Reading the interface between a minibinder and a DUF3168 protein

The starting design is a 63-residue minibinder that lays its second and third helices across the strands of a DUF3168 domain-containing protein from Sphingobacterium.

Target: MEVKHELNISEEIISHLRNKEVFKTDDIHFSSGSKQRPSKYKLILANVLFAMKDDITSNVNGYINVNVQDNDKVWIEYISELIALYLDEVVIGGYQFEYTSEHLFKVSENLYFKNLKFKFASL

Starting binder: MIKLTKEQEEELEEAYKNGQAMLDTVFDVVDKVVKDLEISSLDDFLEAQDVVVDFGEEVIKNN

Computed backbone of the complex, before any changes:
Amino acid sequence: MEVKHELNISEEIISHLRNKEVFKTDDIHFSSGSKQRPSKYKLILANVLFAMKDDITSNVNGYINVNVQDNDKVWIEYISELIALYLDEVVIGGYQFEYTSEHLFKVSENLYFKNLKFKFASL
Amino acid sequence: MIKLTKEQEEELEEAYKNGQAMLDTVFDVVDKVVKDLEISSLDDFLEAQDVVVDFGEEVIKNN
């Protein structure tokens, strides 16, 4: 089994979220795992944790992160619940996603991010 | 700079060798090790994940 990173999956996730009305009306900043961070606040960053390709079947399975960063924990919780709702069991770009876990990190007195994890599998 | 301790390397190596056919088993150990690292920012968190995954790729390659 090969470990593999898939950057276009992150871009597909971000594109899907940007199409939701709630994400259009807020001053929310998106990143698909590039080195550049458009903001420290109201940031949604998606990146593939890892993927494994079965050499025989060509099926790809893995995990993807969606990180929600802001100074307001109430906003983080609200947005994270919507992301989990929109992405759990969704099919995007030939992959099905399953919400698996979350963890809130305190970076500093006024900066937090919540890491959401989704398992994905090729159809 | 994020670095793995020897104990973390041993735990990851065992998981990758034993869990090659079981993605969720590998994921659980990866997640545990990442959470055990000192994380002071989102960038550190992403680097920690990359370090752990890169180590696993080396273990699989040398398997």

On binder helix 2, Leu23 and Phe27 rest against target Phe50 and Tyr63, while Asp24 and Asp31 pair with target lysines. On helix 3, Leu42 and Phe45 meet target Phe113, Asp43 pairs with target Arg37, and Gln49 and Val53 lie against target Leu49.

All structures and binding effects here come from computation, not measurement. Each variant is made from the baseline, the best design so far, and compared with it. Residues belong to the binder unless marked as the target's.

Problem: How is binding affected by Leu42Lys?

Solution: Negatively, the prediction says. Leu42 sits against target Asn67, Gln69 and Phe113, where a charge may be unwelcome. The variant cannot be placed reliably, so its contacts are unknown.

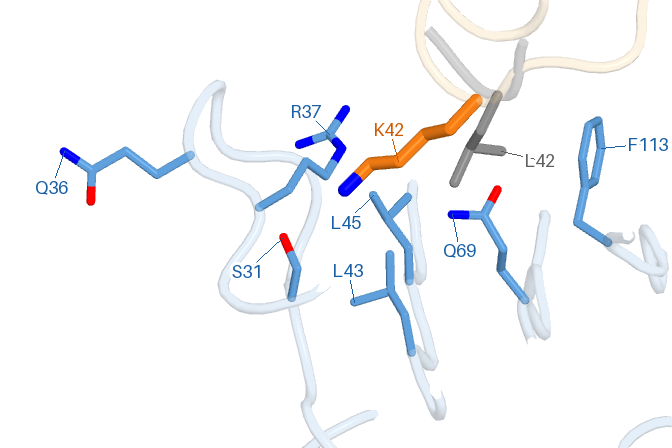
Leu42Lys overlaid on the baseline pose near target Gln69 and Phe113, with the old side chain gray, the new one orange and target residues blue. These views use one predicted model apiece and draw its polar contacts as dashes; a bond that most other predictions lack is treated as absent in the text.

Problem: What is the binding outcome of Leu23Pro/Phe27Ser?

Solution: A large predicted improvement, making this the baseline. Proline keeps leucine's contacts with target Phe50 and Met52, while serine retains only target Tyr63 from phenylalanine's partners. Reduced contact does not explain the gain, and neither substitution can take sole credit.

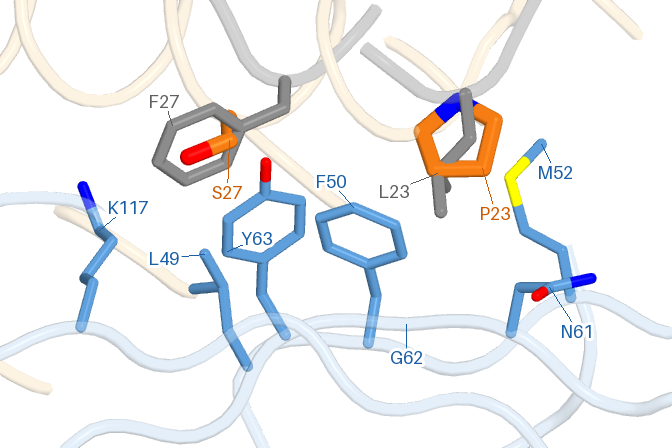
Leu23Pro/Phe27Ser with target Phe50, Met52 and Tyr63.

Problem: Suppose Val53Lys were introduced. What would happen to binding?

Solution: It would probably weaken greatly. Valine covers target Leu49 and Phe50. Lysine instead reaches target Glu6 and the backbone of target Val48, and the binder shifts. These polar bonds apparently cannot replace the hydrophobic fit.

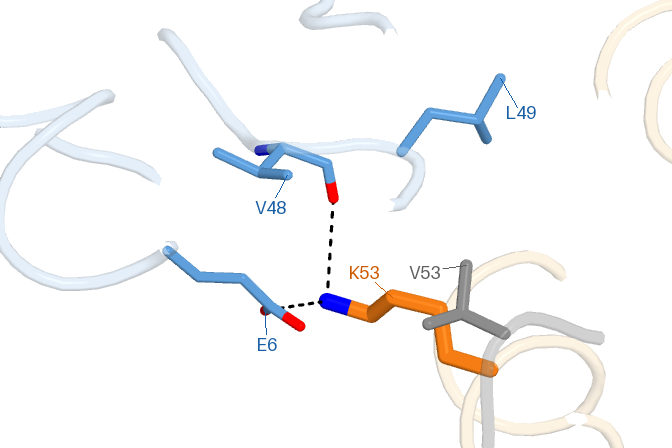
Val53Lys with target Glu6, Val48 and Leu49, the old binder overlaid on the new pose.

Problem: How does Val30Lys affect binding?

Solution: Very negatively, as modelled. This helix 2 position trades target Leu49 for target Phe50, which Val53 stops touching. Lysine seems to disrupt the packing around this nonpolar patch.

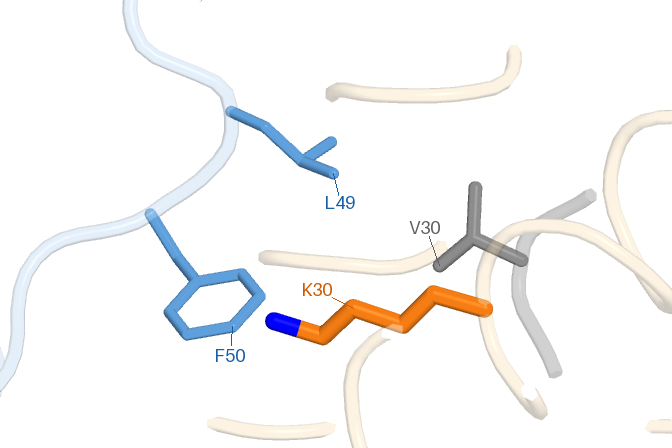
Val30Lys beside target Leu49 and Phe50.

Problem: What outcome follows from Lys35Leu?

Solution: No meaningful shift in predicted binding, so Lys35 stays on helix 2. Leucine loses the hydrogen bond to target His103 but still touches that ring and adds target Phe105, plausibly an even trade.

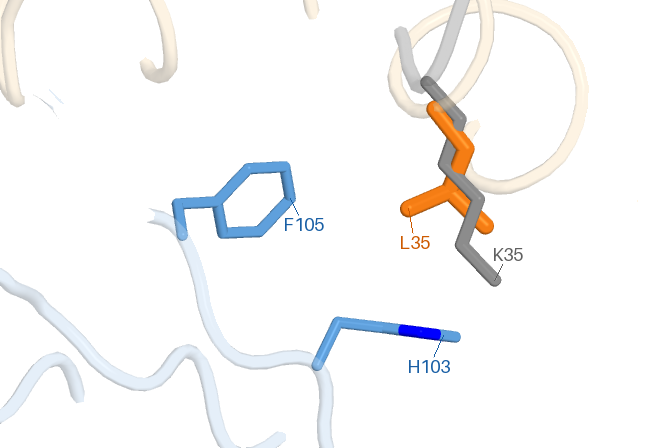
Lys35Leu beside target His103 and Phe105.

Problem: Suppose the binder carried Pro23Leu/Leu42Asp. How would binding respond?

Solution: It would likely fall sharply. Pro23 touches target Phe50 and Met52, and Leu42 target Phe113, but no dependable arrangement emerges for their replacements. Losing proline, placing an acid beside an aromatic ring, or both could be responsible.

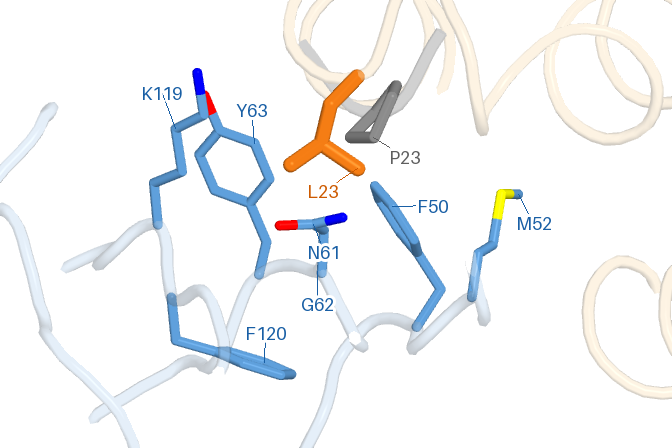
Pro23Leu with target Phe50, Met52 and Tyr63.

Problem: How is binding affected by Asp43Leu?

Solution: It is predicted to suffer badly. The variant's placement is uncertain, but leucine cannot reproduce aspartate's salt bridge to target Arg37, suggesting that this charge pair helps anchor helix 3.

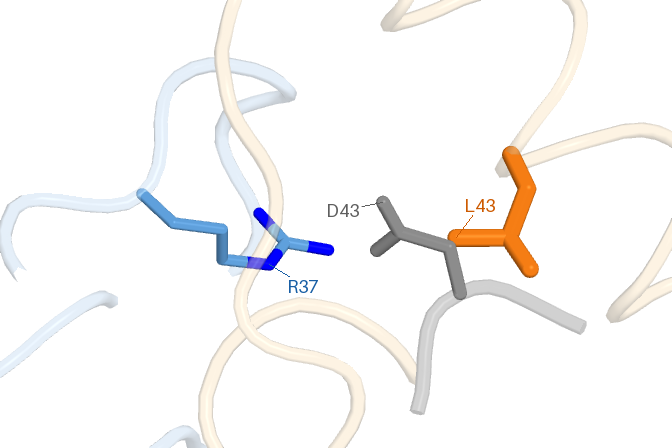
Asp43Leu overlaid on the baseline pose beside target Arg37.

Problem: What is the binding outcome of Asp43Ile/Phe45Tyr?

Solution: A large computed reduction, with no trustworthy structure of the complex. The partner of target Arg37 is again removed, which may be explanation enough. Tyrosine adds a hydroxyl to the ring that meets target Phe105, Phe113 and Asn115, but its separate effect is unknown.

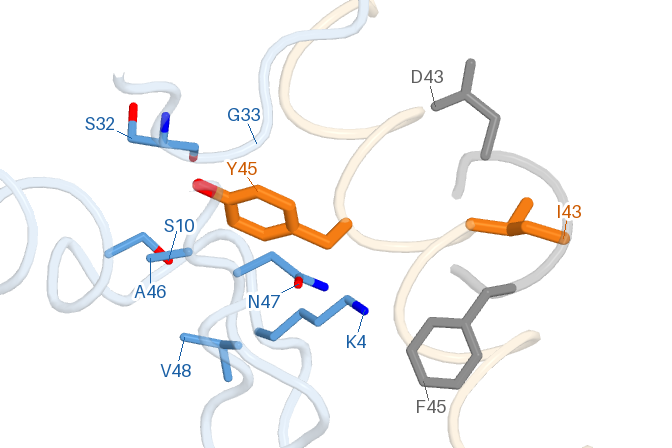
Asp43Ile/Phe45Tyr overlaid on the baseline pose, with target Lys4, Ser32 and Asn47.

Problem: Suppose Ser40Phe were introduced. What would binding do?

Solution: It would likely improve, and this variant becomes the baseline. In the loop before helix 3, serine only grazes target Val107, whereas phenylalanine lies against target Phe105. Aromatic packing may help, as may new contacts from Met22 and Ile60 to target Met52, although Lys35 and Leu46 lose some packing.

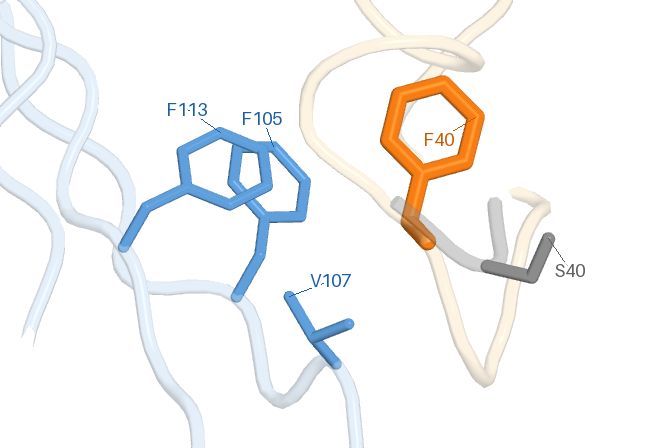
Ser40Phe with target Phe105, Val107 and Phe113.

Problem: How does Phe45Ile affect binding?

Solution: Very negatively, by prediction. Isoleucine still touches target Phe105 and Phe113 but misses target Asn65 and Asn115. Hydrophobicity alone seems insufficient without the reach of the flat ring.

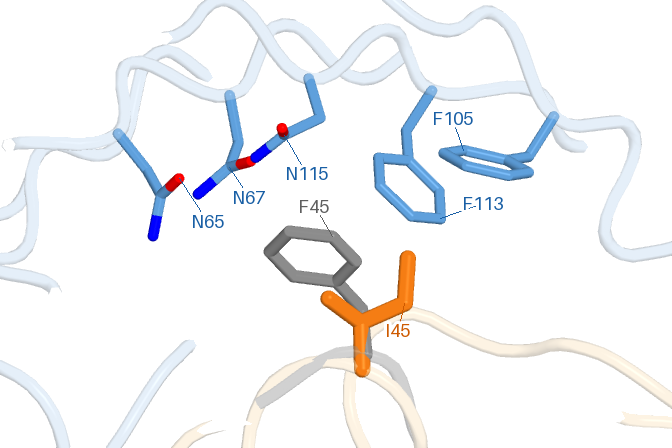
Phe45Ile with target Asn65, Phe105, Phe113 and Asn115.

Problem: What outcome follows from Pro23Ala?

Solution: A reduction in expected binding. In this baseline, proline nestles among target Phe50, Met52, Asn61, Gly62 and Tyr63. Alanine reaches only the last, suggesting that proline's ring fills the site better.

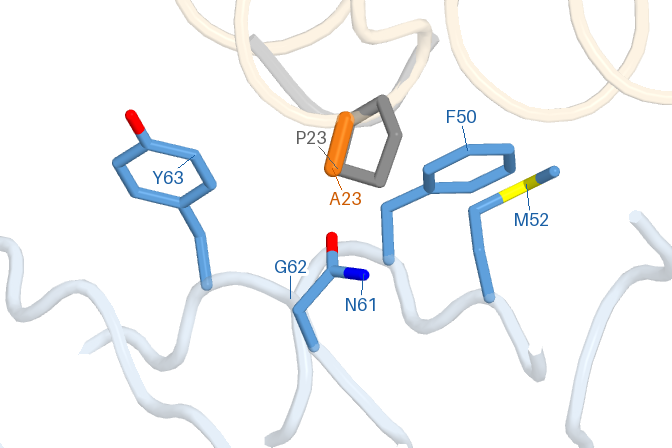
Pro23Ala with target Phe50, Met52 and Tyr63.

Problem: Suppose the binder carried Pro23Lys/Phe45His. What would happen?

Solution: Binding would probably weaken. Lysine hydrogen-bonds to target Asn61 but leaves target Phe50 and Met52, while histidine loses target Asn65 and Asn115. The salt bridge from Asp24 to target Lys119 also disappears. Either substitution could contribute.

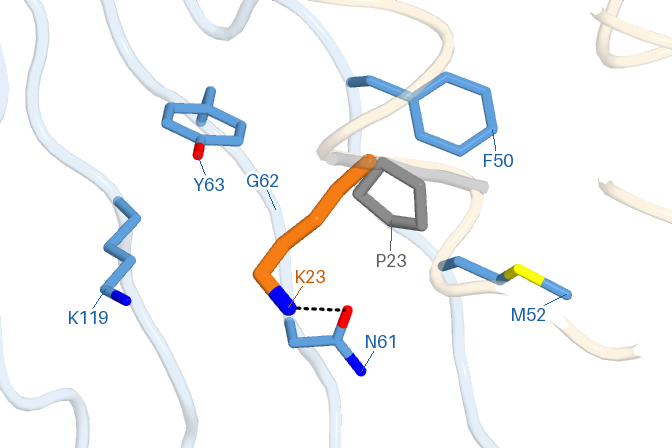
Pro23Lys with target Asn61, Tyr63 and Lys119.

Problem: How is binding affected by Ile39Glu?

Solution: It isn't, really, in the prediction, and Ile39 stays. Both side chains merely brush target Lys106 and Val107, so this loop position probably contributes little.

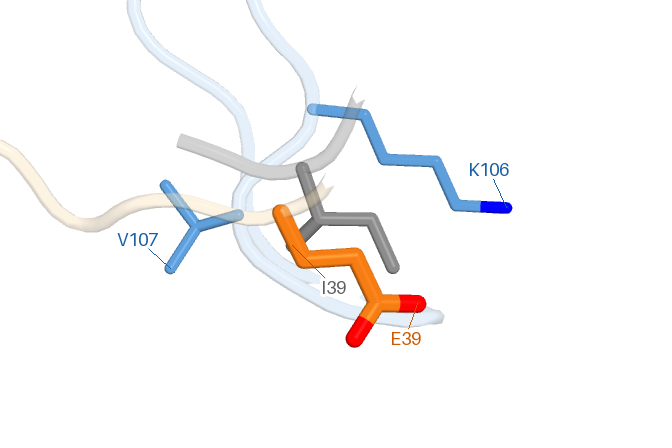
Ile39Glu near target Lys106 and Val107.

Problem: What is the binding outcome of Ala21Asn?

Solution: A computed improvement, which is carried forward. Alanine, in the loop before helix 2, has no lasting target contact. Asparagine hydrogen-bonds to target Asn61, plausibly securing that end of the helix.

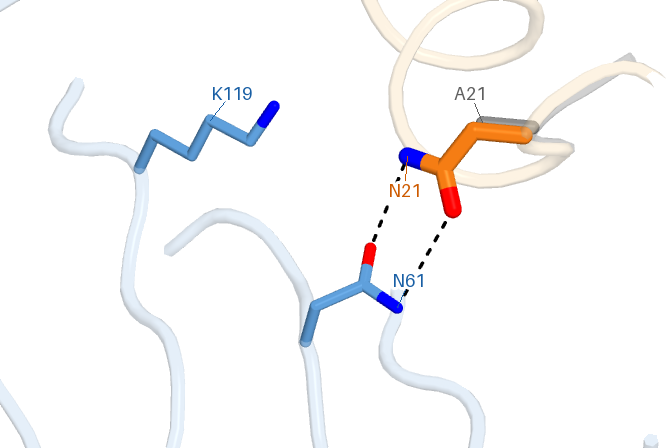
Ala21Asn near target Asn61 and Lys119.

Problem: Suppose Gln49Asn were introduced. How would binding respond?

Solution: It would probably drop steeply. Glutamine lies against target Leu49 and hydrogen-bonds to target Asn65. Asparagine has the same amide on a chain one carbon shorter and may fall short, though the complex is too uncertain to confirm this.

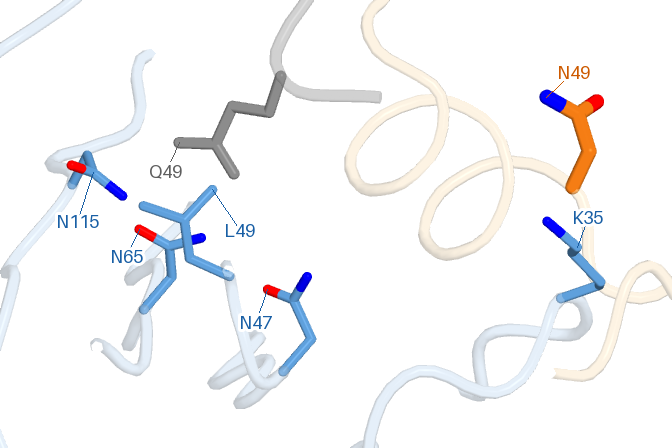
Gln49Asn overlaid on the baseline pose near target Leu49 and Asn65.

Problem: How does Ser27Phe/Gly56Ala affect binding?

Solution: Positively, as modelled, and both join the baseline. Phenylalanine exchanges serine's hydrogen bonds to target Lys117 for packing against target Thr100, Ser101 and Lys117, keeping target Tyr63. That lysine also switches partners from Asp31 to Gln49. Alanine skims target Phe50, where glycine makes no steady contact, and may stabilize helix 3. The two contributions cannot be separated.

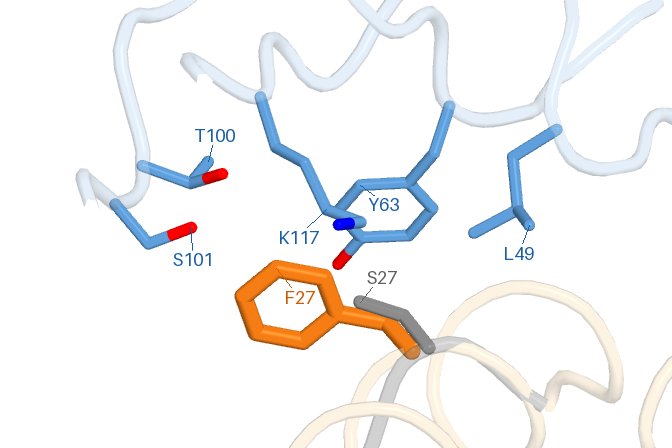
Ser27Phe with target Tyr63, Thr100, Ser101 and Lys117.

Problem: What outcome follows from Met22Phe/Leu42Phe?

Solution: A reduction in predicted binding. On helix 2, Phe22 keeps target Met52 and adds target Phe50. Phe42 leaves target Asn67 and gains target Arg37, Phe105 and Val107. The binder shifts and Asp43 loses its salt bridge, so the added bulk may displace a more valuable interaction.

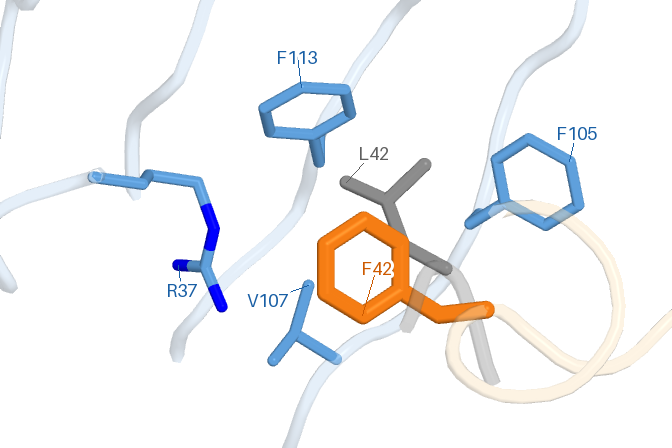
Leu42Phe with target Arg37, Phe105 and Phe113, the old binder overlaid on the new pose.

Problem: Suppose the binder carried Gln49Glu/Glu57Tyr. What would happen to binding?

Solution: Probably little change at all, so the baseline stands. Glutamate keeps target Leu49, hydrogen-bonds to target Asn65 and turns the hydrogen bond with target Lys117 into a salt bridge. Further along helix 3, tyrosine leaves target Val3 for target Phe50 and the backbone of target Ala51. Packing lost by Val26, Val34 and Ile60 may offset these gains.

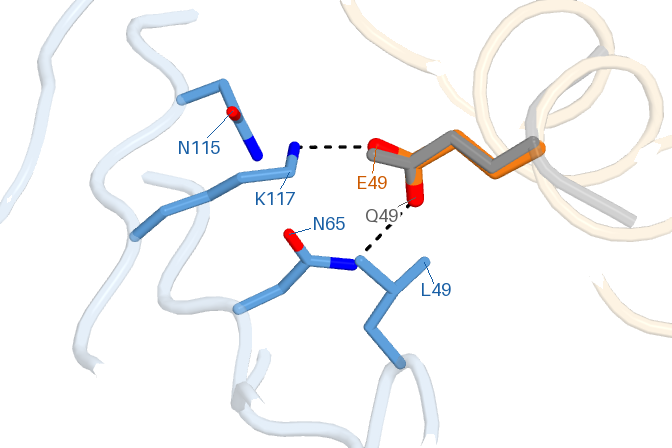
Gln49Glu with target Leu49, Asn65 and Lys117.

The best design overall carries Ala21Asn/Leu23Pro/Ser40Phe/Gly56Ala, with position 27 back to its original phenylalanine. It is predicted to bind far better than the start, and its interface is modelled with confidence.

Final binder: MIKLTKEQEEELEEAYKNGQNMPDTVFDVVDKVVKDLEIFSLDDFLEAQDVVVDFAEEVIKNN

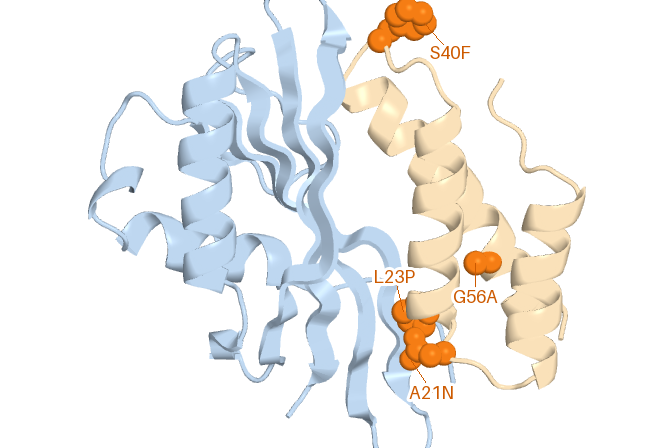
The final complex, with the target pale blue, the binder pale orange and side chains that differ from the start as orange spheres.

Against this target, the predictions favor covering two hydrophobic patches. Around target Leu49, Phe50, Met52 and Tyr63, they prefer proline at binder position 23 and compact, nonpolar valines at 30 and 53. Phenylalanine suits position 27, at least alongside Ala56. Around target Phe105 and Phe113, they prefer leucine at 42 and phenylalanine at 45. Phenylalanine at 40 is also favored, although it is not among the final design's main contacts.

The favored polar partners are an acid at 43 for target Arg37, asparagine at 21 for target Asn61, and a side chain of glutamine's length at 49, with Asp24 still paired to target Lys119. Positions 35 and 39 appear tolerant. The predictions argue against lysine at 30, 42 or 53, a smaller side chain at 45 or 49, and any change that costs Asp43 its salt bridge.